# Substitutions in a minibinder against a YdhG-like protein

The binder covers a surface of strands and adjoining loops on a YdhG-like domain-containing protein from Rhodobacterales. The strands present aromatic and other hydrophobic side chains, while the loops carry several arginines and lysines.

Target sequence: MSENKTQPTDEEVAAFLATVEHPTRRADALSLDTLFREVTGWRPRMWGPSIVGYGSYRYTYDSGRSGEMCATGFSPRKANLSIYIMPGYADFGDILADLGKHRLGKACLYVNKLADIDRAVLKRLIRAGLDDLAARWPVAPS

Starting binder sequence: GPELSEQEKILLEFAIHQAKDFYEHFKGNPKAEAIMADYIDRMKEAARAAKDGKISLKAFSAIQFEMDEAILKIDAELEAQ

Predicted structure:
């Protein structure tokens, strides 16, 4: 009965997104979920308390131990939207230059609101990140 | 407490790196730097305790929630300038 689960991840994510207090940030988070579904073709799940993640990848430490994390995703924070491109951002400068207003950290791409950025460019970034990640580690759909 | 999965341990590390991102974002503001440095220290300590089973992931997440409130206040103060 793998196709007919009693706990769909969509309901868990929808419940989480409903808790986002700021109306604009909540609307942006819903739009991001739609955008990530369109780019990936995957269903989200929660990763920890606030990350809406799509797919997964398995990595291996130099020690030989392995782990798993979402392949891409976002988190609607109180102050902004955090976007996760798992291989990092060093190789995507050309795409980021066209994105619009953002802040780039080592852990995340930070966007104040979706109106500040070009959605088509964000889709390109997500796809580029996933392609690069899949070249490095096994990536599985969700 | 219960042992964290490898996945949960990675999420703790992501949370700490996000705090460091905001520390760097607020460079040049000594008060904001000090606030973020304090959260980084608290999160590192809590992450160690959580990995050792001494506190829950929920207790760690409470520190993240406090940090988000502090970031929002800092942003609001800087925007008003």
């Amino acid at each position: 009965m793998s196709e007919n689960k009693t706990q769909p991840t969509d309901e868990e994510v929808a419940a989480f997104l409903a808790t986002v207090e700021h109306p604009t940030r909540r609307a942006d988070a819903l739009s991001l979920d739609t955008l990530f579904r369109e780019v990936t073709g995957w269903r989200p799940r929660m990763w920890g308390p606030s990350i809406v993640g799509y797919g997964s990848y398995r990595y291996t430490y130099d020690s030989g131990r392995s782990g798993e994390m979402c392949a891409t995703g976002f988190s609607p924070r109180k102050a902004n939207l955090s976007i996760y491109i798992m291989p990092g951002y060093a190789d995507f400068g050309d795409i980021l230059a066209d994105l619009g207003k953002h802040r780039l950290g080592k852990a995340c791409l930070y966007v104040n609101k979706l109106a500040d950025i070009d959605r088509a460019v964000l889709k390109r970034l997500i796809r580029a990140g996933l392609d690069d990640l899949a070249a490095r580690w096994p990536v599985a759909p969700s | 407490g219960p042992e964290l999965s490898e996945q949960e341990k990675i999420l703790l590390e992501f949370a700490i790196h996000q705090a460091k991102d905001f520390y760097e974002h607020f460079k040049g503001n000594p008060k904001a730097e000090a606030i973020m440095a304090d959260y980084i220290d608290r999160m590192k300590e809590a992450a160690r305790a959580a990995k050792d089973g001494k506190i829950s992931l929920k207790a760690f997440s409470a520190i993240q929630f406090e940090m988000d409130e502090a970031i929002l206040k800092i942003d609001a103060e800087l925007e008003a300038q």

Helix 1 of the 81-residue binder runs from target Trp47, Tyr59 and Met69 to Tyr110 and the loop spanning Arg103 to Cys108. Helix 3 lies beside the target loop bearing Arg77, Lys78 and Ala79. All structures and binding effects described here are computed, not measured.

Each variant is made from and compared with the incumbent, the best design so far. Substitutions always refer to binder residues.

## 1. Asp68→Trp

Predicted affinity falls sharply with Asp68→Trp. In the incumbent, this helix 3 aspartate rests against target Arg77 and Lys78 and forms a salt bridge with the arginine. The variant cannot be placed reliably, but losing the charge and adding a bulky ring beside this basic loop are both plausible causes.

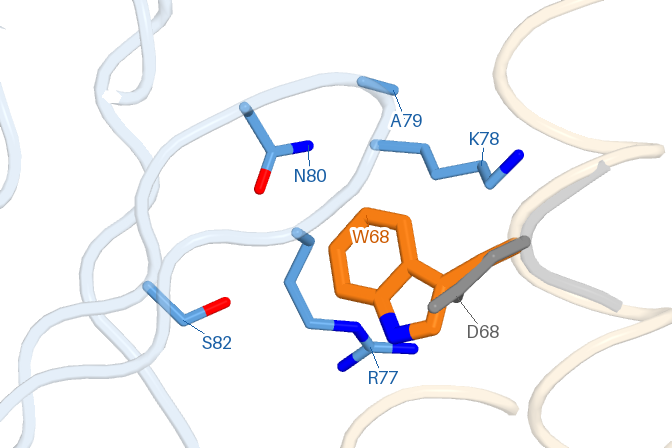
Asp68→Trp overlaid on the incumbent's pose near target Arg77 and Lys78, with the old side chain gray, the new one orange and target residues blue. Only one of the repeated predictions is pictured each time, with dashes for its possible hydrogen bonds; the text follows the consensus of the predictions, so the two can differ.

## 2. Glu6→His + Ile10→Met

Glu6→His + Ile10→Met leaves predicted affinity about the same, so the incumbent stays. On helix 1, Met10 meets target Tyr59 and Met69 just as isoleucine does. Glu6 has no steady partner, and His6 only grazes target Tyr59 and Ser66. Position 10 appears to accept either hydrophobic side chain.

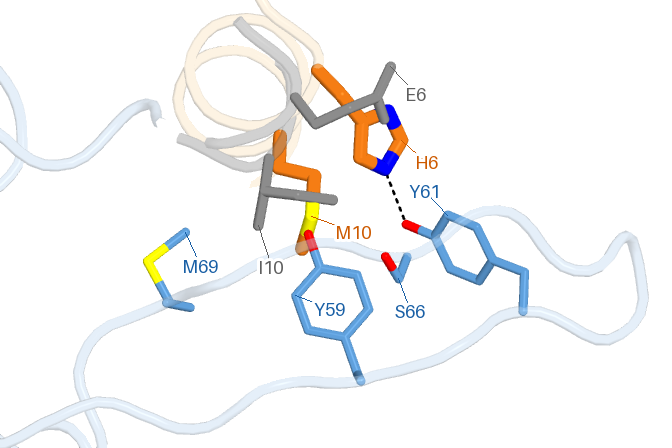
Glu6→His + Ile10→Met beside target Tyr59, Ser66 and Met69.

## 3. Asp21→Thr + Glu69→Asp

The variant with Asp21→Thr + Glu69→Asp is a poorer predicted binder. Asp21, on helix 1, hydrogen bonds to target Tyr110 and the backbone of Lys106 and Ala107, while Glu69, on helix 3, forms a salt bridge with target Lys78. The new contacts are uncertain. Threonine may fail to reproduce the carboxylate's bonds, and the shorter Asp69 may reach the lysine less easily.

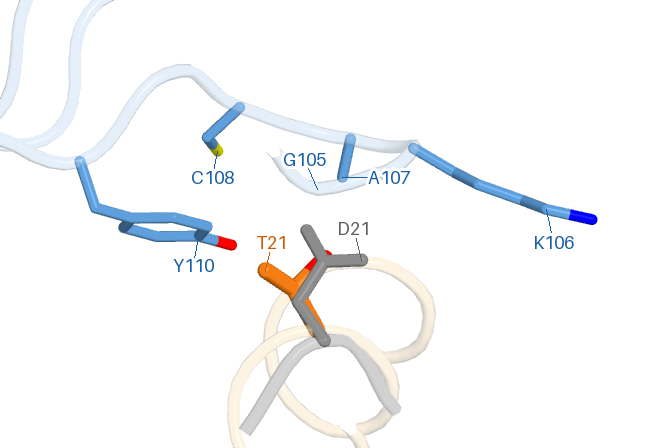
Asp21→Thr overlaid on the incumbent's pose, with target Lys106, Ala107 and Tyr110.

## 4. Phe22→Ile + Glu69→Ser

Phe22→Ile + Glu69→Ser is predicted to diminish binding. The Phe22 ring on helix 1 lies against target Arg103 and Tyr110, where a branched isoleucine may fit less well. Serine also gives up the charge that pairs with target Lys78. The complex is not modelled dependably, and either change could be responsible.

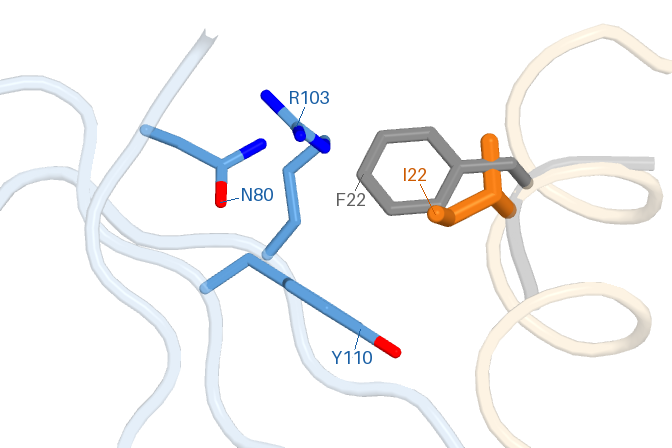
Phe22→Ile superimposed on the incumbent's pose beside target Arg103 and Tyr110.

## 5. His17→Val + His25→Glu

With His17→Val + His25→Glu, predicted affinity decreases. On helix 1 of the incumbent, His17 only brushes target Ala107, whereas His25 leans on target Arg103 and hydrogen bonds to it. Glutamate might seem a natural partner for arginine, but no clear binding arrangement emerges. An opposite charge nearby apparently does not make up for replacing both histidines.

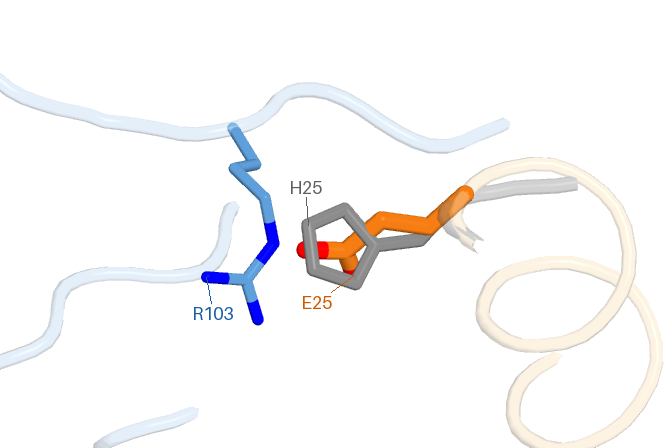
His25→Glu placed in the incumbent's pose next to target Arg103.

## 6. Asp21→Met + Asp68→Arg

Asp21→Met + Asp68→Arg is expected to give a much weaker binder. Methionine cannot reproduce the hydrogen bonds of Asp21 to the target's loop backbone and Tyr110. Arginine puts a positive charge where Asp68 pairs with target Arg77. Lost bonds and charge repulsion are reasonable inferences, although the variant's own geometry is unresolved.

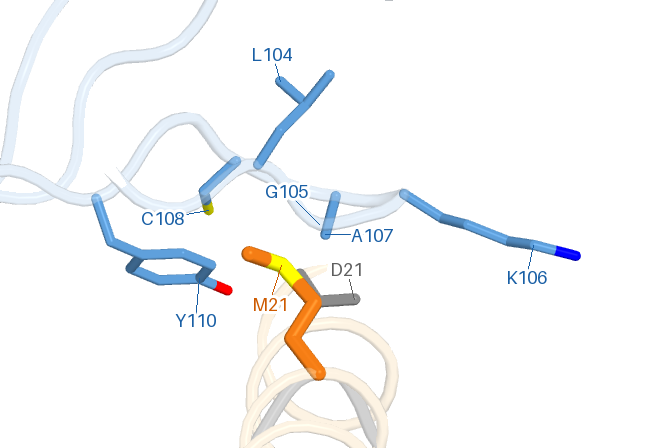
Asp21→Met overlaid on the incumbent's pose, with target Leu104 to Cys108 and Tyr110.

## 7. Glu6→Arg + Asp21→Gly

Predicted affinity falls with Glu6→Arg + Asp21→Gly. Glu6 has no stable contact to lose, but glycine removes the whole side chain that Asp21 sets against target Gly105, Ala107 and Tyr110, and it tends to destabilize helices. Position 21 is thus the likelier cause, though the changes are not separated and the new contacts are unknown.

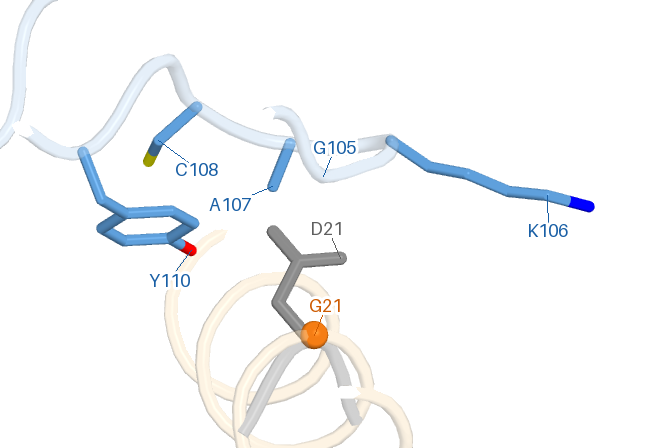
Asp21→Gly in the incumbent's pose, facing target Gly105, Ala107 and Tyr110.

## 8. Gln18→Phe + Glu69→Asp

Gln18→Phe + Glu69→Asp makes a poorer predicted binder. Gln18, on helix 1, hydrogen bonds to target Arg77 and Tyr84 and touches Cys108. Phenylalanine is larger and its ring cannot form those bonds, while Asp69 shortens the acid facing target Lys78. Either could hurt, and there is no trustworthy model of the complex to decide between them.

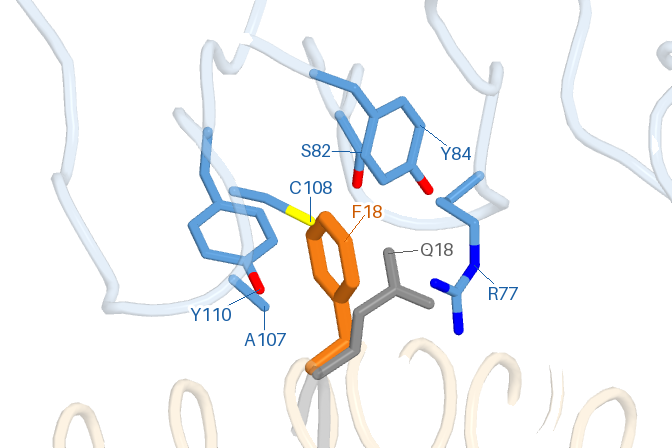
Gln18→Phe superimposed on the incumbent's pose among target Arg77, Tyr84 and Cys108.

## 9. Ser61→Met + Asp68→Glu

The pair Ser61→Met + Asp68→Glu is predicted to diminish binding. On helix 3, Ser61 makes only glancing contact with target Pro49, and Asp68 pairs with target Arg77. Glutamate keeps the charge, so its extra length or the bulk of Met61 may be the difficulty. The variant's position on the target is uncertain.

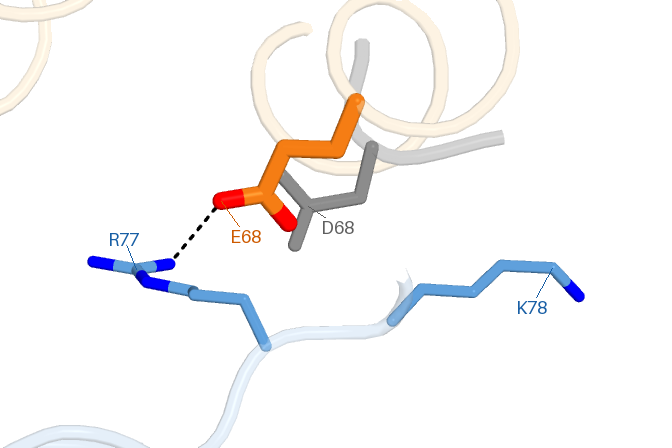
Asp68→Glu beside target Arg77 and Lys78.

## 10. Gln18→Tyr + Asp21→Asn

Predicted affinity decreases for Gln18→Tyr + Asp21→Asn. Both original residues make hydrogen bonds, Gln18 to target Arg77 and Tyr84, and Asp21 to the target's loop backbone and Tyr110. No new contacts can be assigned. Tyrosine may be too large, and neutral asparagine, though shaped like aspartate, may be a weaker partner for backbone amides.

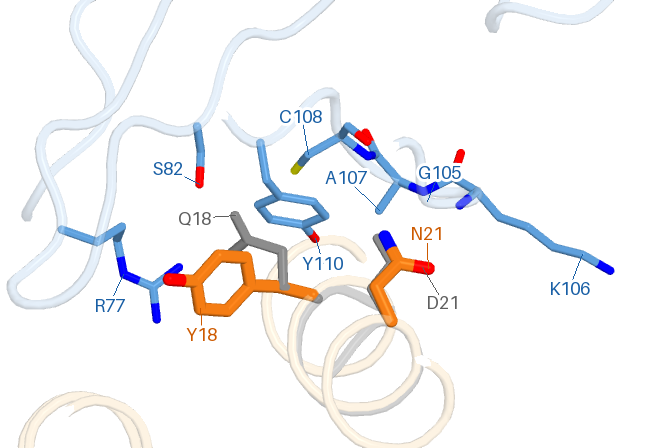
Gln18→Tyr + Asp21→Asn overlaid on the incumbent's pose near target Arg77, Ala107 and Tyr110.

## 11. Gln64→Met + Ile71→Leu

A far poorer predicted binder results from Gln64→Met + Ile71→Leu. These helix 3 residues hardly reach the target in the incumbent, with Gln64 skimming target Pro49 and Ile71 skimming Ala79. The variant has no reliable placement, and such light contacts do not explain so large a loss.

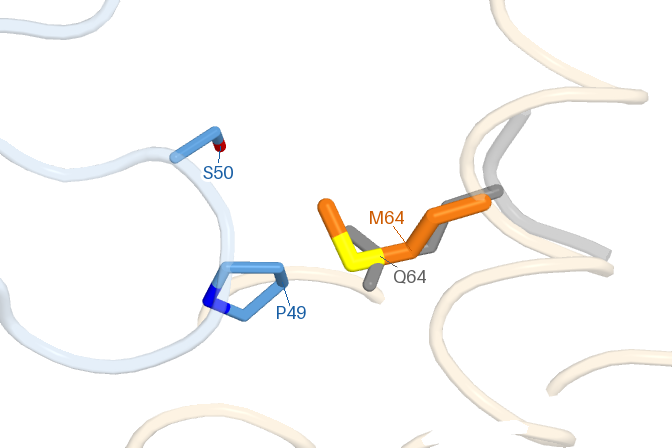
Gln64→Met placed in the incumbent's pose by target Pro49 and Ser50.

## 12. Leu11→Glu + Glu69→Tyr

Leu11→Glu + Glu69→Tyr is predicted to diminish binding greatly, leaving the starting design as the incumbent. Leu11, on helix 1, nestles against target Trp47 and Met69, a hydrophobic patch where burying a carboxylate should be costly. Tyr69 also forfeits the salt bridge to target Lys78. Both may contribute, though the new interface is undetermined.

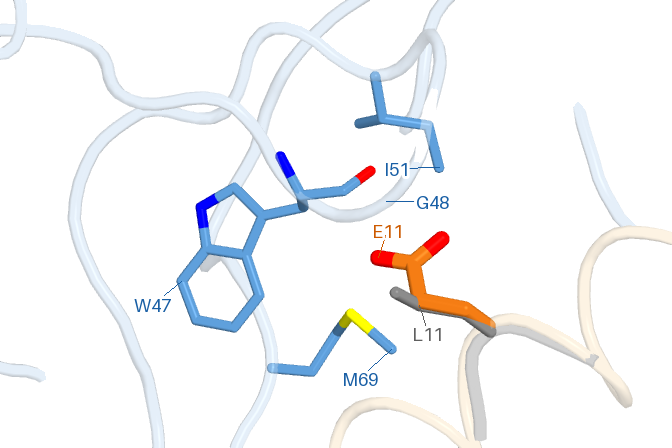
Leu11→Glu superimposed on the incumbent's pose against target Trp47, Ile51 and Met69.

## 13. Glu6→Arg + Phe22→Met

Predicted affinity rises with Glu6→Arg + Phe22→Met, and both substitutions pass into the new incumbent. Unlike glutamate, Arg6 hydrogen bonds to the backbone of target Ser66, although it also approaches the like-charged Arg65. Met22 keeps the contact with target Tyr110 but loses Arg103. Elsewhere, binder Phe14 parts from target Met86, and binder Gln18 loses its hydrogen bond to Arg77.

The new backbone bond may help, but this mixture of gains and losses does not clearly explain the improvement, and neither substitution can take the credit alone.

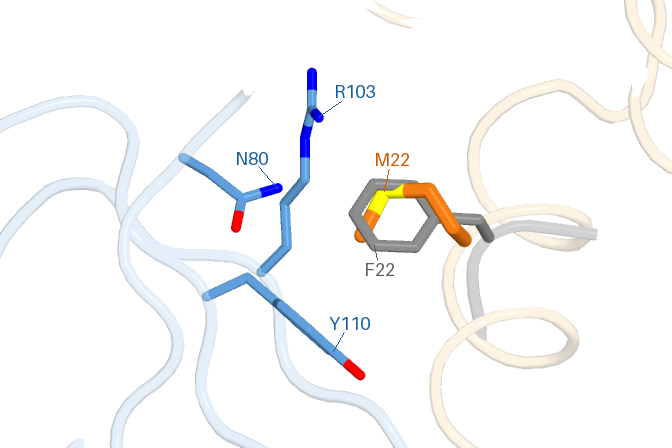
Phe22→Met beside target Asn80, Arg103 and Tyr110.

## 14. Phe14→Val + Met67→Tyr

The variant carrying Phe14→Val + Met67→Tyr is expected to be a much weaker binder and is not kept. In the incumbent, Phe14 on helix 1 spans target Ile51, Met69, Tyr84, Ala107 and Cys108, while Met67 on helix 3 scarcely meets target Arg77. The short, branched valine probably leaves that largely hydrophobic site underfilled. With no dependable structure, harm from Tyr67 also remains possible.

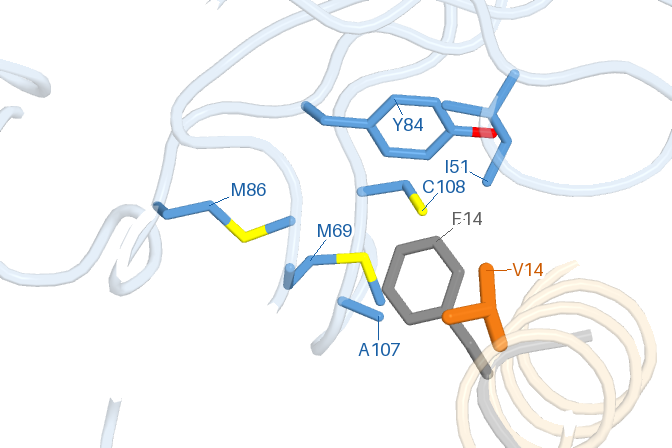
Phe14→Val overlaid on the incumbent's pose among target Ile51, Met69 and Tyr84.

## 15. Phe65→Asp

Phe65→Asp is predicted to boost binding greatly, and this variant becomes the incumbent. Phe65, on helix 3, lies against target Lys78. Aspartate preserves that contact and adds a salt bridge to target Arg77. Elsewhere, binder Phe14 and Met22 regain target Met86 and Arg103 respectively, while binder Gln18 loses its hydrogen bond to Tyr84 and binder Glu69 its close packing with Lys78.

Because the substitution comes alone, the gain belongs to it. The likely reason is that a small acid complements this basic loop better than an aromatic ring does.

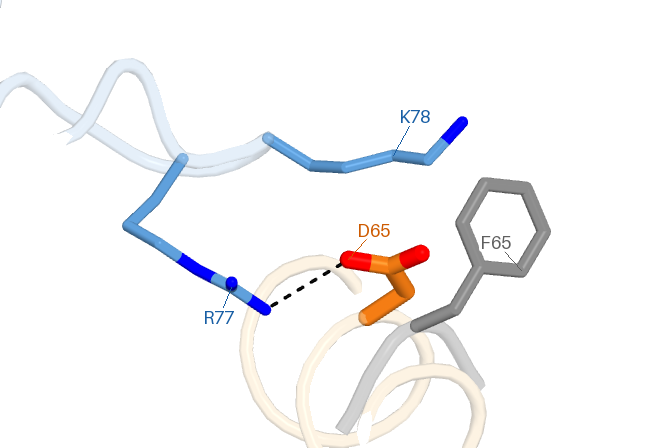
Phe65→Asp next to target Arg77 and Lys78.

## 16. Ser61→Glu + Asp75→Glu

With Ser61→Glu + Asp75→Glu, predicted affinity decreases, so the incumbent stands. On helix 3, Glu61 keeps serine's contact with target Pro49 and adds a hydrogen bond to Ser50, plus a salt bridge and a backbone hydrogen bond to Arg77. Glu75 retains aspartate's salt bridge to target Arg103 and also lies against it.

Binder Asp21 and Glu69 gain packing with target Lys106 and Lys78 respectively. However, Asp21 loses target Gly105 and its hydrogen bond to Tyr110, and binder Phe14 loses target Ile51. The added bonds on helix 3 may come at the expense of the fit of helix 1.

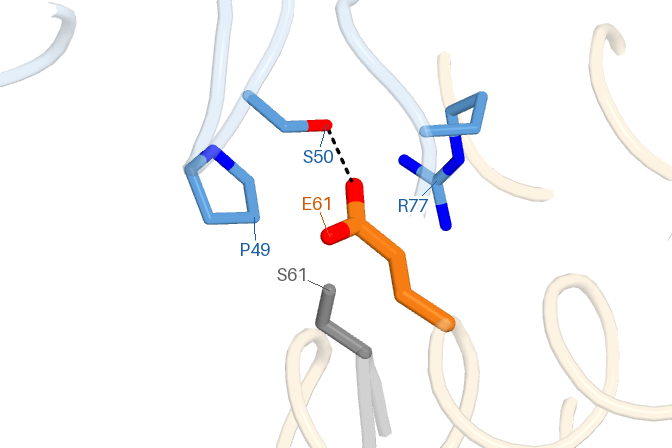
Ser61→Glu with target Pro49, Ser50 and Arg77.

## 17. Phe14→Met + Met22→Phe

Predicted affinity increases with Phe14→Met + Met22→Phe, and both are carried forward. Met14 holds on to target Met69 and Tyr84 but gives up Ile51 and Met86. The restored Phe22 touches target Arg103 and Tyr110, as Met22 does. Binder Ile10 gains contact with target Met69, and binder Gln18 recovers its hydrogen bond to target Tyr84 and settles against Tyr110.

Methionine is longer and more flexible than valine, and may fill its site while letting helix 1 seat better. Its effect cannot be separated from the return of Phe22.

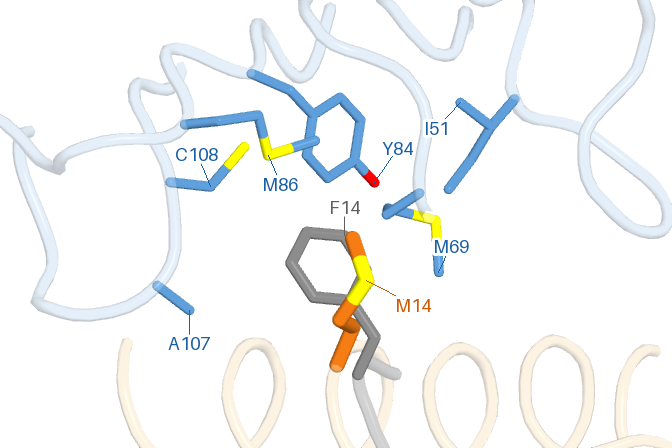
Phe14→Met among target Ile51, Met69, Tyr84 and Met86.

## The final design

Variant 17 is the best of the series, with a confidently modelled interface and far higher predicted affinity than the start. Its net changes are Glu6→Arg + Phe14→Met + Phe65→Asp.

Final binder sequence: GPELSRQEKILLEMAIHQAKDFYEHFKGNPKAEAIMADYIDRMKEAARAAKDGKISLKAFSAIQDEMDEAILKIDAELEAQ

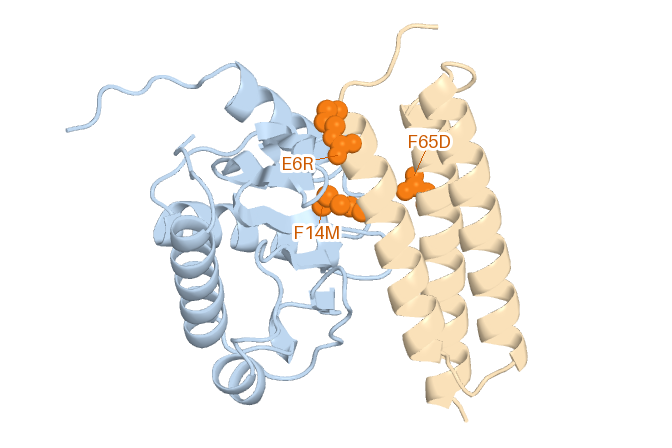
The whole final complex, with the target pale blue, the binder pale orange and the side chains that differ from the start as orange spheres.

## What this target wants from a binder

On helix 1, the predictions favor hydrophobic side chains over the target's strands: isoleucine or methionine at 10, leucine at 11, and methionine or phenylalanine at 14, gathered around target Met69. Polar residues follow, with Gln18 bonding to target Tyr84 and Asp21 to Tyr110 and the backbone of Lys106 to Cys108. Binder Phe22 and His25 cover target Arg103 and Tyr110. Arg6 is retained, but its own contribution is unclear.

On helix 3, the predictions favor acids facing the basic loops: Asp65 and Asp68 for target Arg77, Glu69 for Lys78, and Asp75 for Arg103. The evidence is clearest at 65 and 68, where single substitutions each favor aspartate over an aromatic residue.

The predictions argue against bulk or positive charge at 68, charge at 11, a short branched residue at 14, aromatics at 18 and replacing Asp21, although most of this rests on paired substitutions. Lightly contacting positions such as 64 and 71 are not necessarily free to change, and an extra salt bridge may not raise predicted affinity if helix 1 loses contacts in exchange.